Engineer: This site mixes exposed strand backbone and hydrophobic side chains with charges of both signs. How does a nanobody satisfy them all? The target is an archaeal DUF552 domain-containing protein.

Target sequence: MEMRRSGGREVIVWKLRGKLDDDSALKFECMVLNSDYRGENILLDLRDLDEVTLMGRRSIDRVVRGARNMGASVEIIPPDSGSDAPYSILPYRKP

Starting nanobody, numbered sequentially along the chain: QVQLQESGGGLVQAGGSLRLSCAASGSTRDIYAMGWYRQAPGKEREFVAGIVGRDNTDYADSVKGRFTISRDNAKNTVYLQMNSLKPEDTAVYYCAVRQIRGPGAVRVRFSDFDYWGQGTQVTVSS

Structure prediction before any mutation:
């Protein structure tokens, strides 16, 4: 079934799962930094992350900041928050 | 395993207003987008409005400025406020959702809903 579409807008959903450690954080950044996000709407879903290391947290921060600096809109669904909660970047911890 | 329950349809005079509701229940955690399609007799089903996440919205050109989609932040419930209704808005209105189950990056169009409800009739008399 083909439907007539208006607008044609897209949202990019980044759904992360499991452990965001030093190795997976590098892979996440490499995957993301190879794209142009100007004008994109991004929904970053962190609810299925089990563990986030310091480097993982910094990687999320760099990706979000980098995307926003390119002119993207980034909405974050944080761990342990319902849909009512303010979206926030995970707490930073020093080693 | 998602169940959709639409409500709020009915008969209204041209220029009037209706508010449609759609509550999703069951396996709702992976619902990223919700929205509305409509189908008038003898016509193809058409996209009306969609919402992704909390407030990323899009509308068909034919309803912009008259219809407003919104989402209950605490629930998987979507609303469609329909103002300044016209006879050409007469149709069955279907609630629809998009799920994304696996990890990764996925591009979702506002019209990319693959699961829908039974529909609710809206009739606008001239």
């Amino acid at each position: 079934m083909e439907m007539r579409r208006s607008g044609g807008r897209e949202v990019i959903v980044w759904k992360l799962r499991g452990k965001l450690d030093d190795d997976s954080a590098l892979k996440f950044e490499c995957m993301v930094l190879n794209s142009d996000y100007r004008g994109e709407n991004i929904l970053l879903d962190l609810r299925d992350l089990d563990e986030v290391t310091l480097m993982g947290r910094r990687s999320i921060d760099r990706v979000v900041r980098g995307a926003r600096n390119m002119g993207a809109s980034v909405e974050i669904i944080p761990p342990d928050s319902g849909s009512d909660a303010p979206y926030s970047i995970l707490p930073y911890r020093k080693p | 395993q998602v169940q959709l329950q639409e409500s709020g349809g009915g008969l209204v005079q041209a220029g009037g207003s209706l508010r449609l509701s759609c509550a999703a229940s069951g396996s709702t955690r992976d619902i990223y987008a919700m929205g509305w399609y409509r189908q008038a007799p003898g016509k193809e089903r058409e996209f009306v409005a969609g919402i992704v996440g909390r407030d990323n919205t899009d509308y068909a050109d034919s309803v912009k400025g008259r219809f407003t989609i919104s989402r209950d932040n605490a629930k998987n419930t979507v609303y469609l406020q329909m103002n300044s209704l016209k006879p050409e808005d007469t149709a069955v209105y279907y609630c629809a959702v998009r799920q994304i189950r696996g990890p990764g990056a996925v591009r979702v169009r506002f019209s990319d809903f693959d699961y829908w409800g039974q529909g609710t009739q809206v009739t606008v008399s001239s």

Analyst: At the start, CDR3 pairs its backbone with the target's R9, V11, V13 and K15, while CDR1 reaches target R47 and D48 and CDR2 meets target E75. All structures and binding outcomes here are computed, and none is measured.

Engineer: What does F110→L/S111→D do in the binder's CDR3?

Analyst: Predicted binding is improved, and this becomes the parent sequence. Leucine keeps the backbone bond to target R9 and rests against R9 and E10, where phenylalanine met R9 and V11. D111 only grazes the target, but binder D58 gains a salt bridge to target R5. The two changes share the credit.

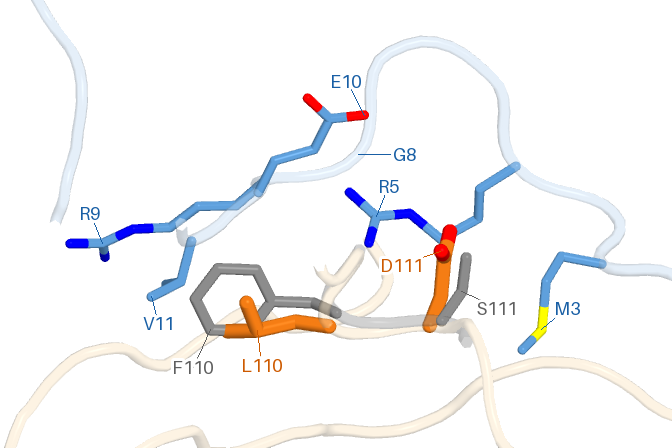
F110→L/S111→D near target R5, R9 and E10, with old side chains gray, new ones orange and target residues blue. Throughout, dashed lines are the polar contacts of just the one model drawn; the text follows the consensus of the predictions, so the two can differ.

Engineer: And D58→N/Y115→P?

Analyst: That is predicted to bind far more weakly. In CDR2, neutral asparagine still hydrogen-bonds to target R9 but gives up the R5 salt bridge. Position 115 has no lasting target contact either way, though proline could distort the base of CDR3.

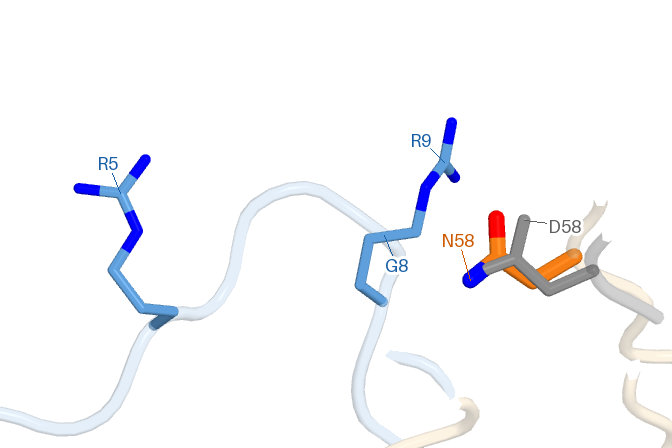
D58→N beside target R5, G8 and R9.

Engineer: What about G53→Y/A105→S?

Analyst: The pair is predicted to bind more tightly and is carried forward. Glycine hardly reached the target, whereas the CDR2 tyrosine lies against its L43, E75 and I77, plausibly covering exposed hydrophobic surface. In CDR3, serine adds a hydrogen bond to target W14 that alanine's side chain cannot make. Either could be responsible.

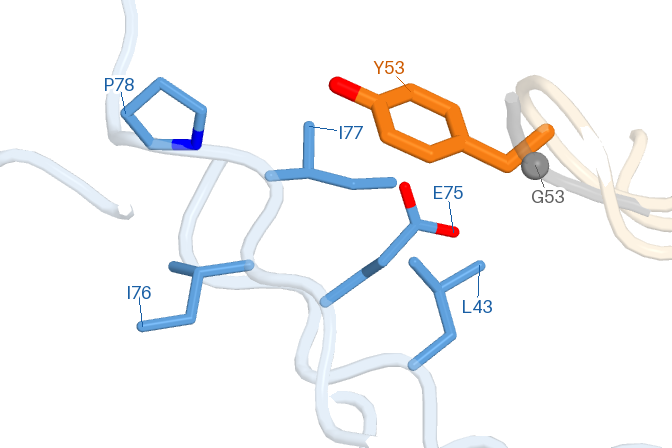
G53→Y beside target L43, E75 and I77.

Engineer: How does S105→R/R107→A fare?

Analyst: It scores far below the parent sequence. R105 leans on target I12 and W14 but lacks serine's hydrogen bond. Alanine at 107 loses the salt bridges to target E10 and E40, along with the I12 contact, probably leaving that acidic pair without a partner.

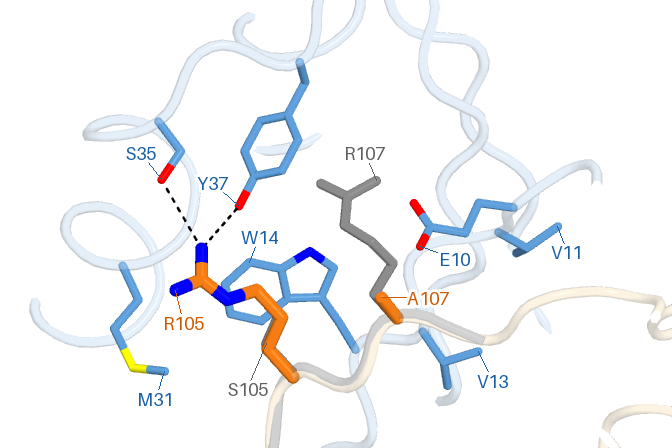
S105→R/R107→A near target E10, V13 and W14.

Engineer: Take G102→R/L110→F.

Analyst: Predicted binding is reduced. Position 102 only skims target K15 and R17 with either residue. Phenylalanine touches just target R9, without leucine's backbone bond, and binder T57 and D58 also lose their bonds there. The ring may be too bulky for this end of the strand pairing.

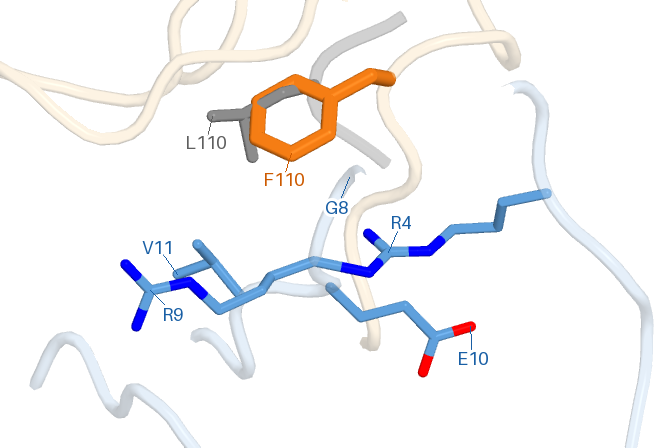
L110→F beside target R9, E10 and V11.

Engineer: What happens with S105→D/R109→H?

Analyst: The design is predicted to bind much worse. Aspartate touches target W14 without hydrogen-bonding to it. In CDR3, H109 hydrogen-bonds to target E10 but drops arginine's bond to the R5 backbone. Both changes make the loop less positive, which may suit the nearby glutamate poorly.

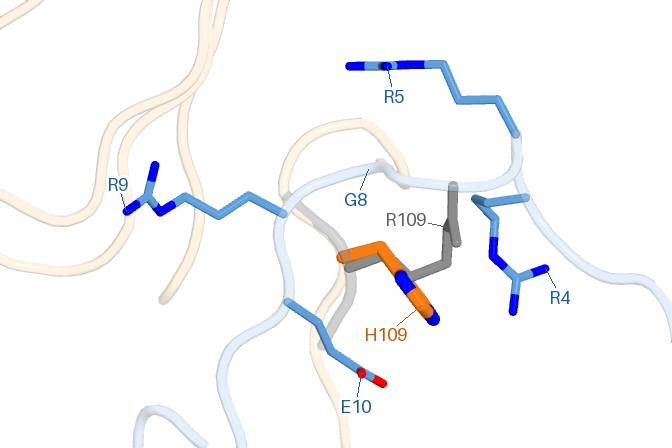
R109→H near target R4, R5 and E10.

Engineer: And R29→F/T57→N, in CDR1 and CDR2?

Analyst: This scores below the parent sequence. R29 hydrogen-bonded to target R47 and formed salt bridges with D48 and D80, while phenylalanine finds no stable contact. N57 keeps its backbone bond to target R9, so the lost charge pairing is the likelier cause.

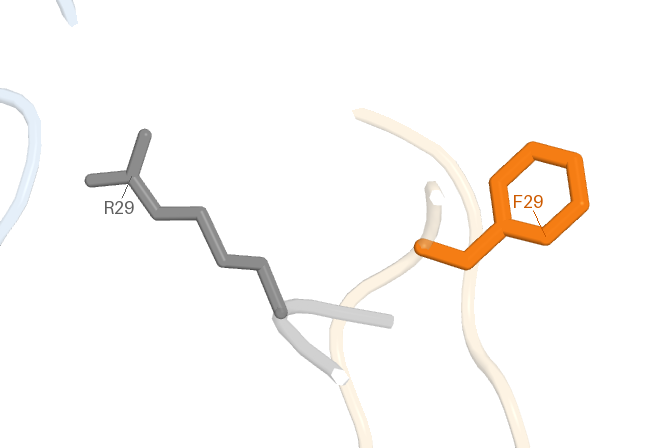
R29→F, with the old binder laid onto the new pose and no target residue near enough to draw.

Engineer: What of R29→K/T57→L?

Analyst: Predicted binding is essentially unchanged, so the parent sequence stays. Lysine preserves the salt bridges to target D48 and D80, suggesting that positive charge is what position 29 needs. L57 loses the backbone bond to target R9 at no evident net cost.

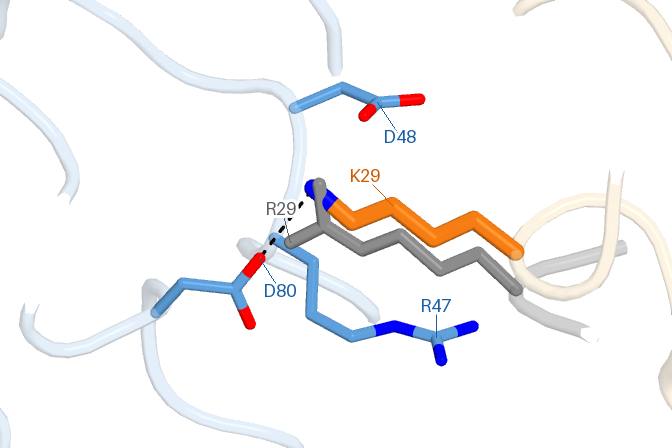
R29→K beside target R47, D48 and D80.

Engineer: How about R101→L/V106→T in CDR3?

Analyst: It scores level with the parent sequence and is not kept. Position 101 still bonds to target R17, and 106 to target V13. Both bonds use the binder's backbone, which may explain the tolerance.

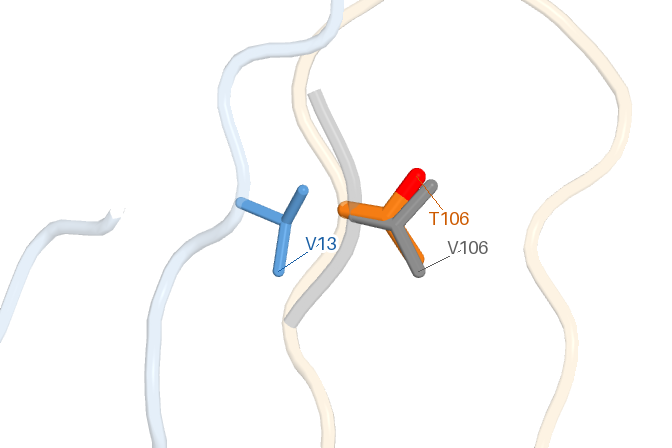
V106→T beside target V13.

Engineer: And V108→M/R109→Q?

Analyst: That pair is predicted to bind more weakly. Methionine retains the backbone pairing with target V11. Glutamine hydrogen-bonds to target E10 but, like histidine, misses the R5 backbone. Arginine's reach or charge may matter, though methionine also favors strands less than valine does.

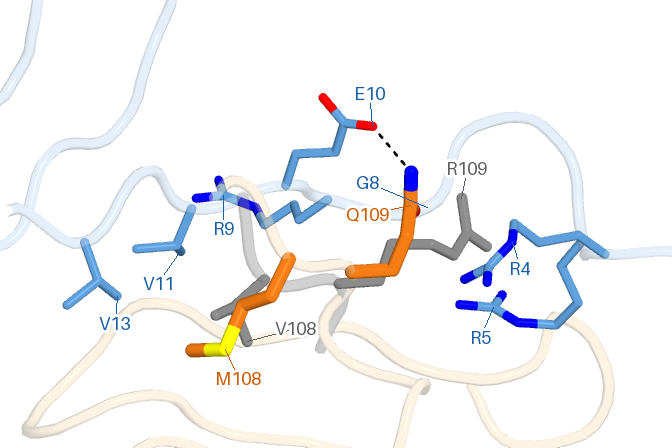
V108→M/R109→Q near target R5, E10 and V11.

Engineer: What does G102→R/V106→T give?

Analyst: It is predicted to bind better and becomes the parent sequence. The contacts don't explain why: R102 remains at the fringe of target K15 and R17, and T106 pairs with target V13 as valine did. Each change appeared earlier with another partner and brought no net gain.

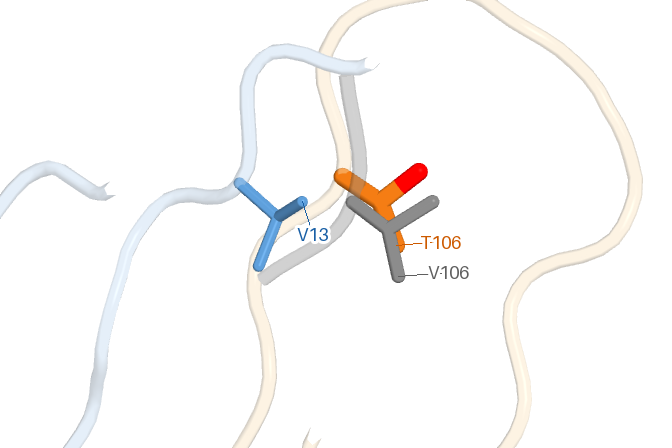
V106→T next to target V13.

Engineer: How does Y53→A/R107→L compare?

Analyst: Predicted binding is sharply reduced. Alanine keeps target L43 but cannot reach E75 or I77. Leucine touches target E10, yet has no charge for salt bridges to E10 and E40. Both positions lose contacts, so the cost can't be apportioned.

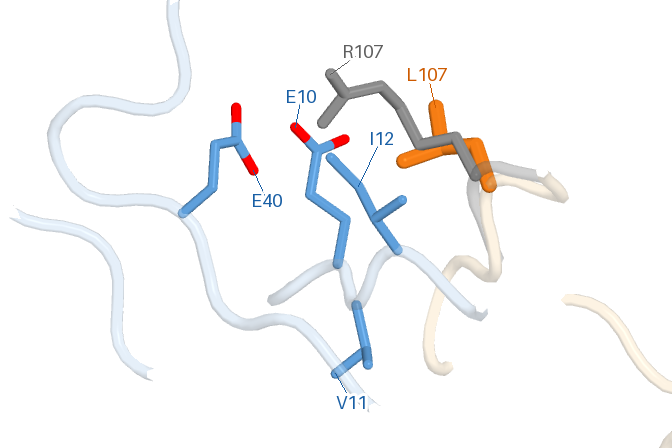
R107→L near target E10, I12 and E40.

Engineer: And D58→E/V108→L?

Analyst: The design is predicted to bind about as well as the parent sequence, which stays. Glutamate lies against target R9 but loses the bond to its backbone and the R5 salt bridge, so that bridge seems dispensable. Leucine keeps the pairing with target V11 and adds contact with V13, possibly compensating.

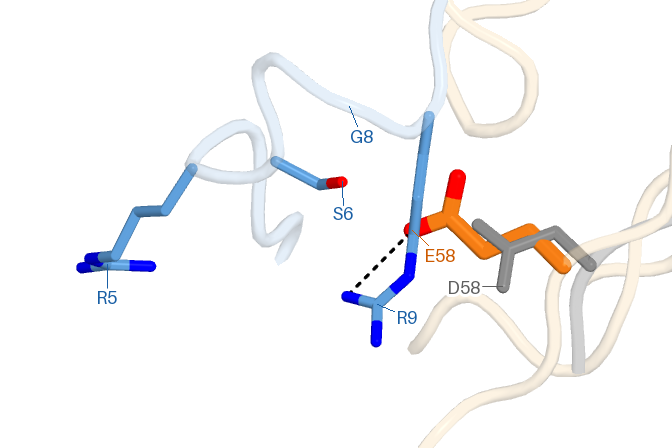
D58→E near target R5 and R9.

Engineer: What about Y32→M/V108→L?

Analyst: This is predicted to bind worse. In CDR1, methionine touches target V13, L43 and I77 but lacks tyrosine's hydrogen bonds to K15 and D45. L108 behaves as in the previous round, where it was tolerated, which points to the loss of tyrosine.

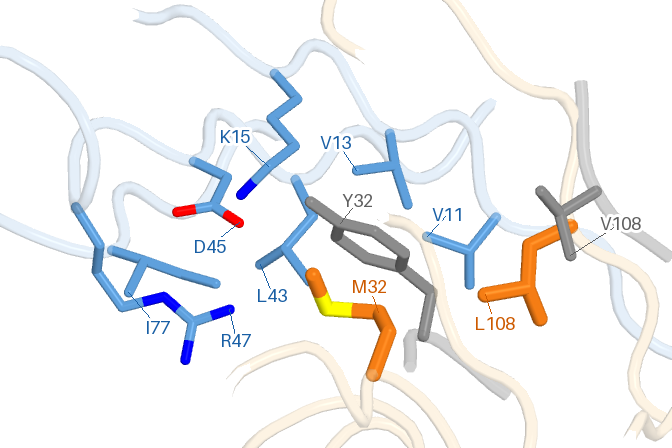
Y32→M/V108→L near target V13, K15, L43 and D45.

Engineer: And Y32→K/D58→Y?

Analyst: It scores far below the parent sequence. The complex has no reliable predicted arrangement, so the new contacts are unknown. The changes remove the ring lying on target V13 and L43 and the acid facing target R5, and either could matter.

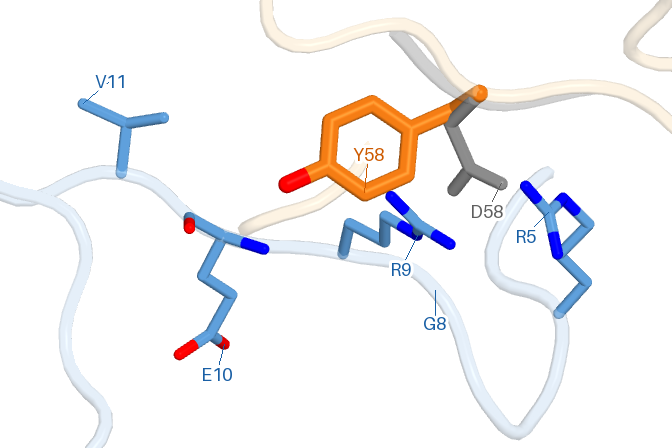
D58→Y near target R5 and R9, with the variant laid onto the earlier design's pose.

Engineer: What comes of I100→L/G104→F in CDR3?

Analyst: Predicted binding is greatly reduced. Leucine touches target V13 as isoleucine did. Phenylalanine keeps the backbone bond to target K15 and reaches W14, L16, F28, M31 and V32, but binder R101 and P103 lose target R17. The loop may need glycine's flexibility more than extra hydrophobic contact.

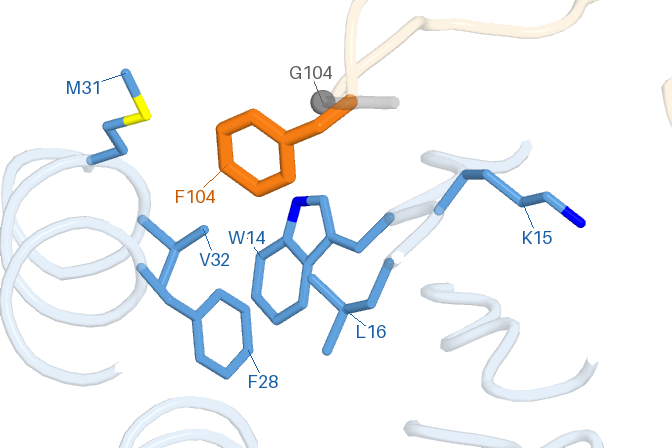
G104→F among target W14, L16, F28, M31 and V32.

Engineer: How does R102→I/R107→H do?

Analyst: It is predicted to bind more weakly. Position 102 stays peripheral. Histidine keeps contact with target I12 and hydrogen-bonds to E10, but both salt bridges go. Those remaining contacts may explain why the drop is milder than in the rounds with alanine or leucine at 107.

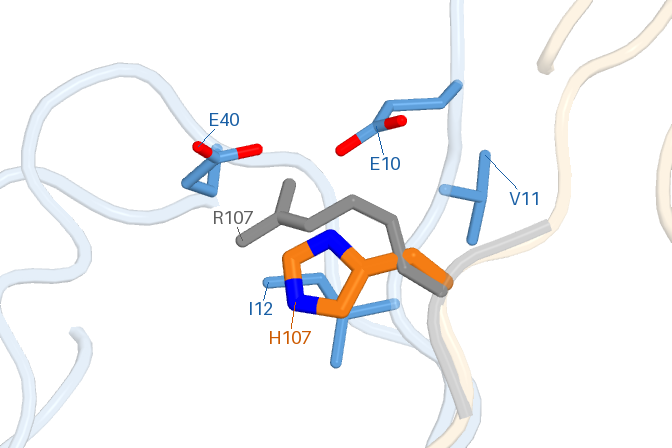
R107→H near target E10, I12 and E40.

Engineer: And S105→Y/L110→A?

Analyst: That scores below the parent sequence. Tyrosine trades the hydrogen bond to target W14 for contact with I12 and W14. Alanine loses the backbone bond to target R9 and the packing against R9, E10 and V11, so it is probably too small.

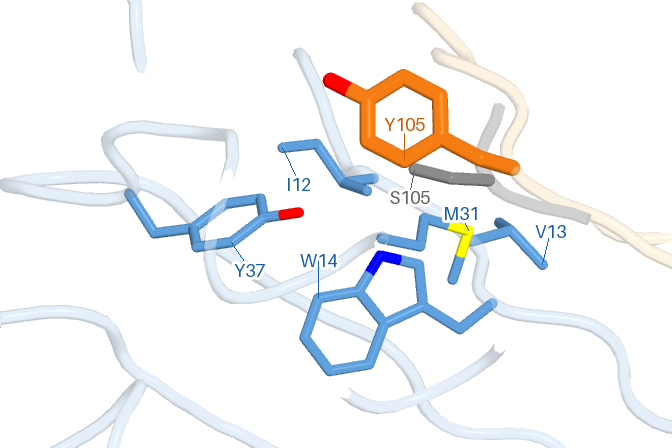
S105→Y near target I12, W14 and M31.

Engineer: Which design comes out best overall?

Analyst: The one carrying G53→Y/G102→R/A105→S/V106→T/F110→L/S111→D. It is predicted to bind far more tightly than the starting nanobody, with a confidently modelled interface in which binder D111 now forms a salt bridge with target R5.

Its sequence: QVQLQESGGGLVQAGGSLRLSCAASGSTRDIYAMGWYRQAPGKEREFVAGIVYRDNTDYADSVKGRFTISRDNAKNTVYLQMNSLKPEDTAVYYCAVRQIRRPGSTRVRLDDFDYWGQGTQVTVSS

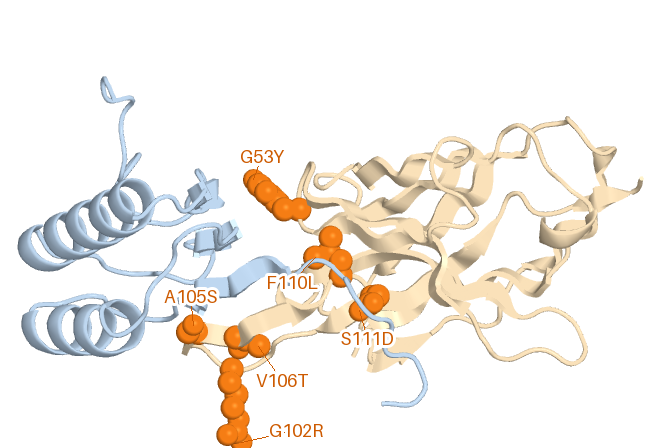
The final complex, with the target pale blue, the binder pale orange and side chains that differ from the start as orange spheres.

Engineer: So what does this target want from a binder?

Analyst: The predictions favor a CDR3 whose backbone pairs with target R9, V11, V13 and K15 through binder positions 110, 108, 106 and 104. Changes came in pairs, so individual preferences are inferred. Along that strand, the favored residues are glycine at 104, a small hydrogen-bonding serine at 105, arginine at 107 for target E10 and E40, arginine at 109, and medium-sized leucine at 110. R102 with T106 is favored too, for no clear reason.

In the other loops, the predictions favor arginine or lysine at 29 for target D48 and D80, and tyrosine at 32, whose ring and hydroxyl suit a partly hydrophobic, partly charged patch. They also favor tyrosine at 53 over target L43 and I77, and an acid at 58 near target R9.

Avoid removing the positive charges at 29, 107 and 109, adding bulk at 104 or 105, or giving up either tyrosine. Extra hydrophobic contact is not enough to improve predicted binding when the loop's polar bonds are lost.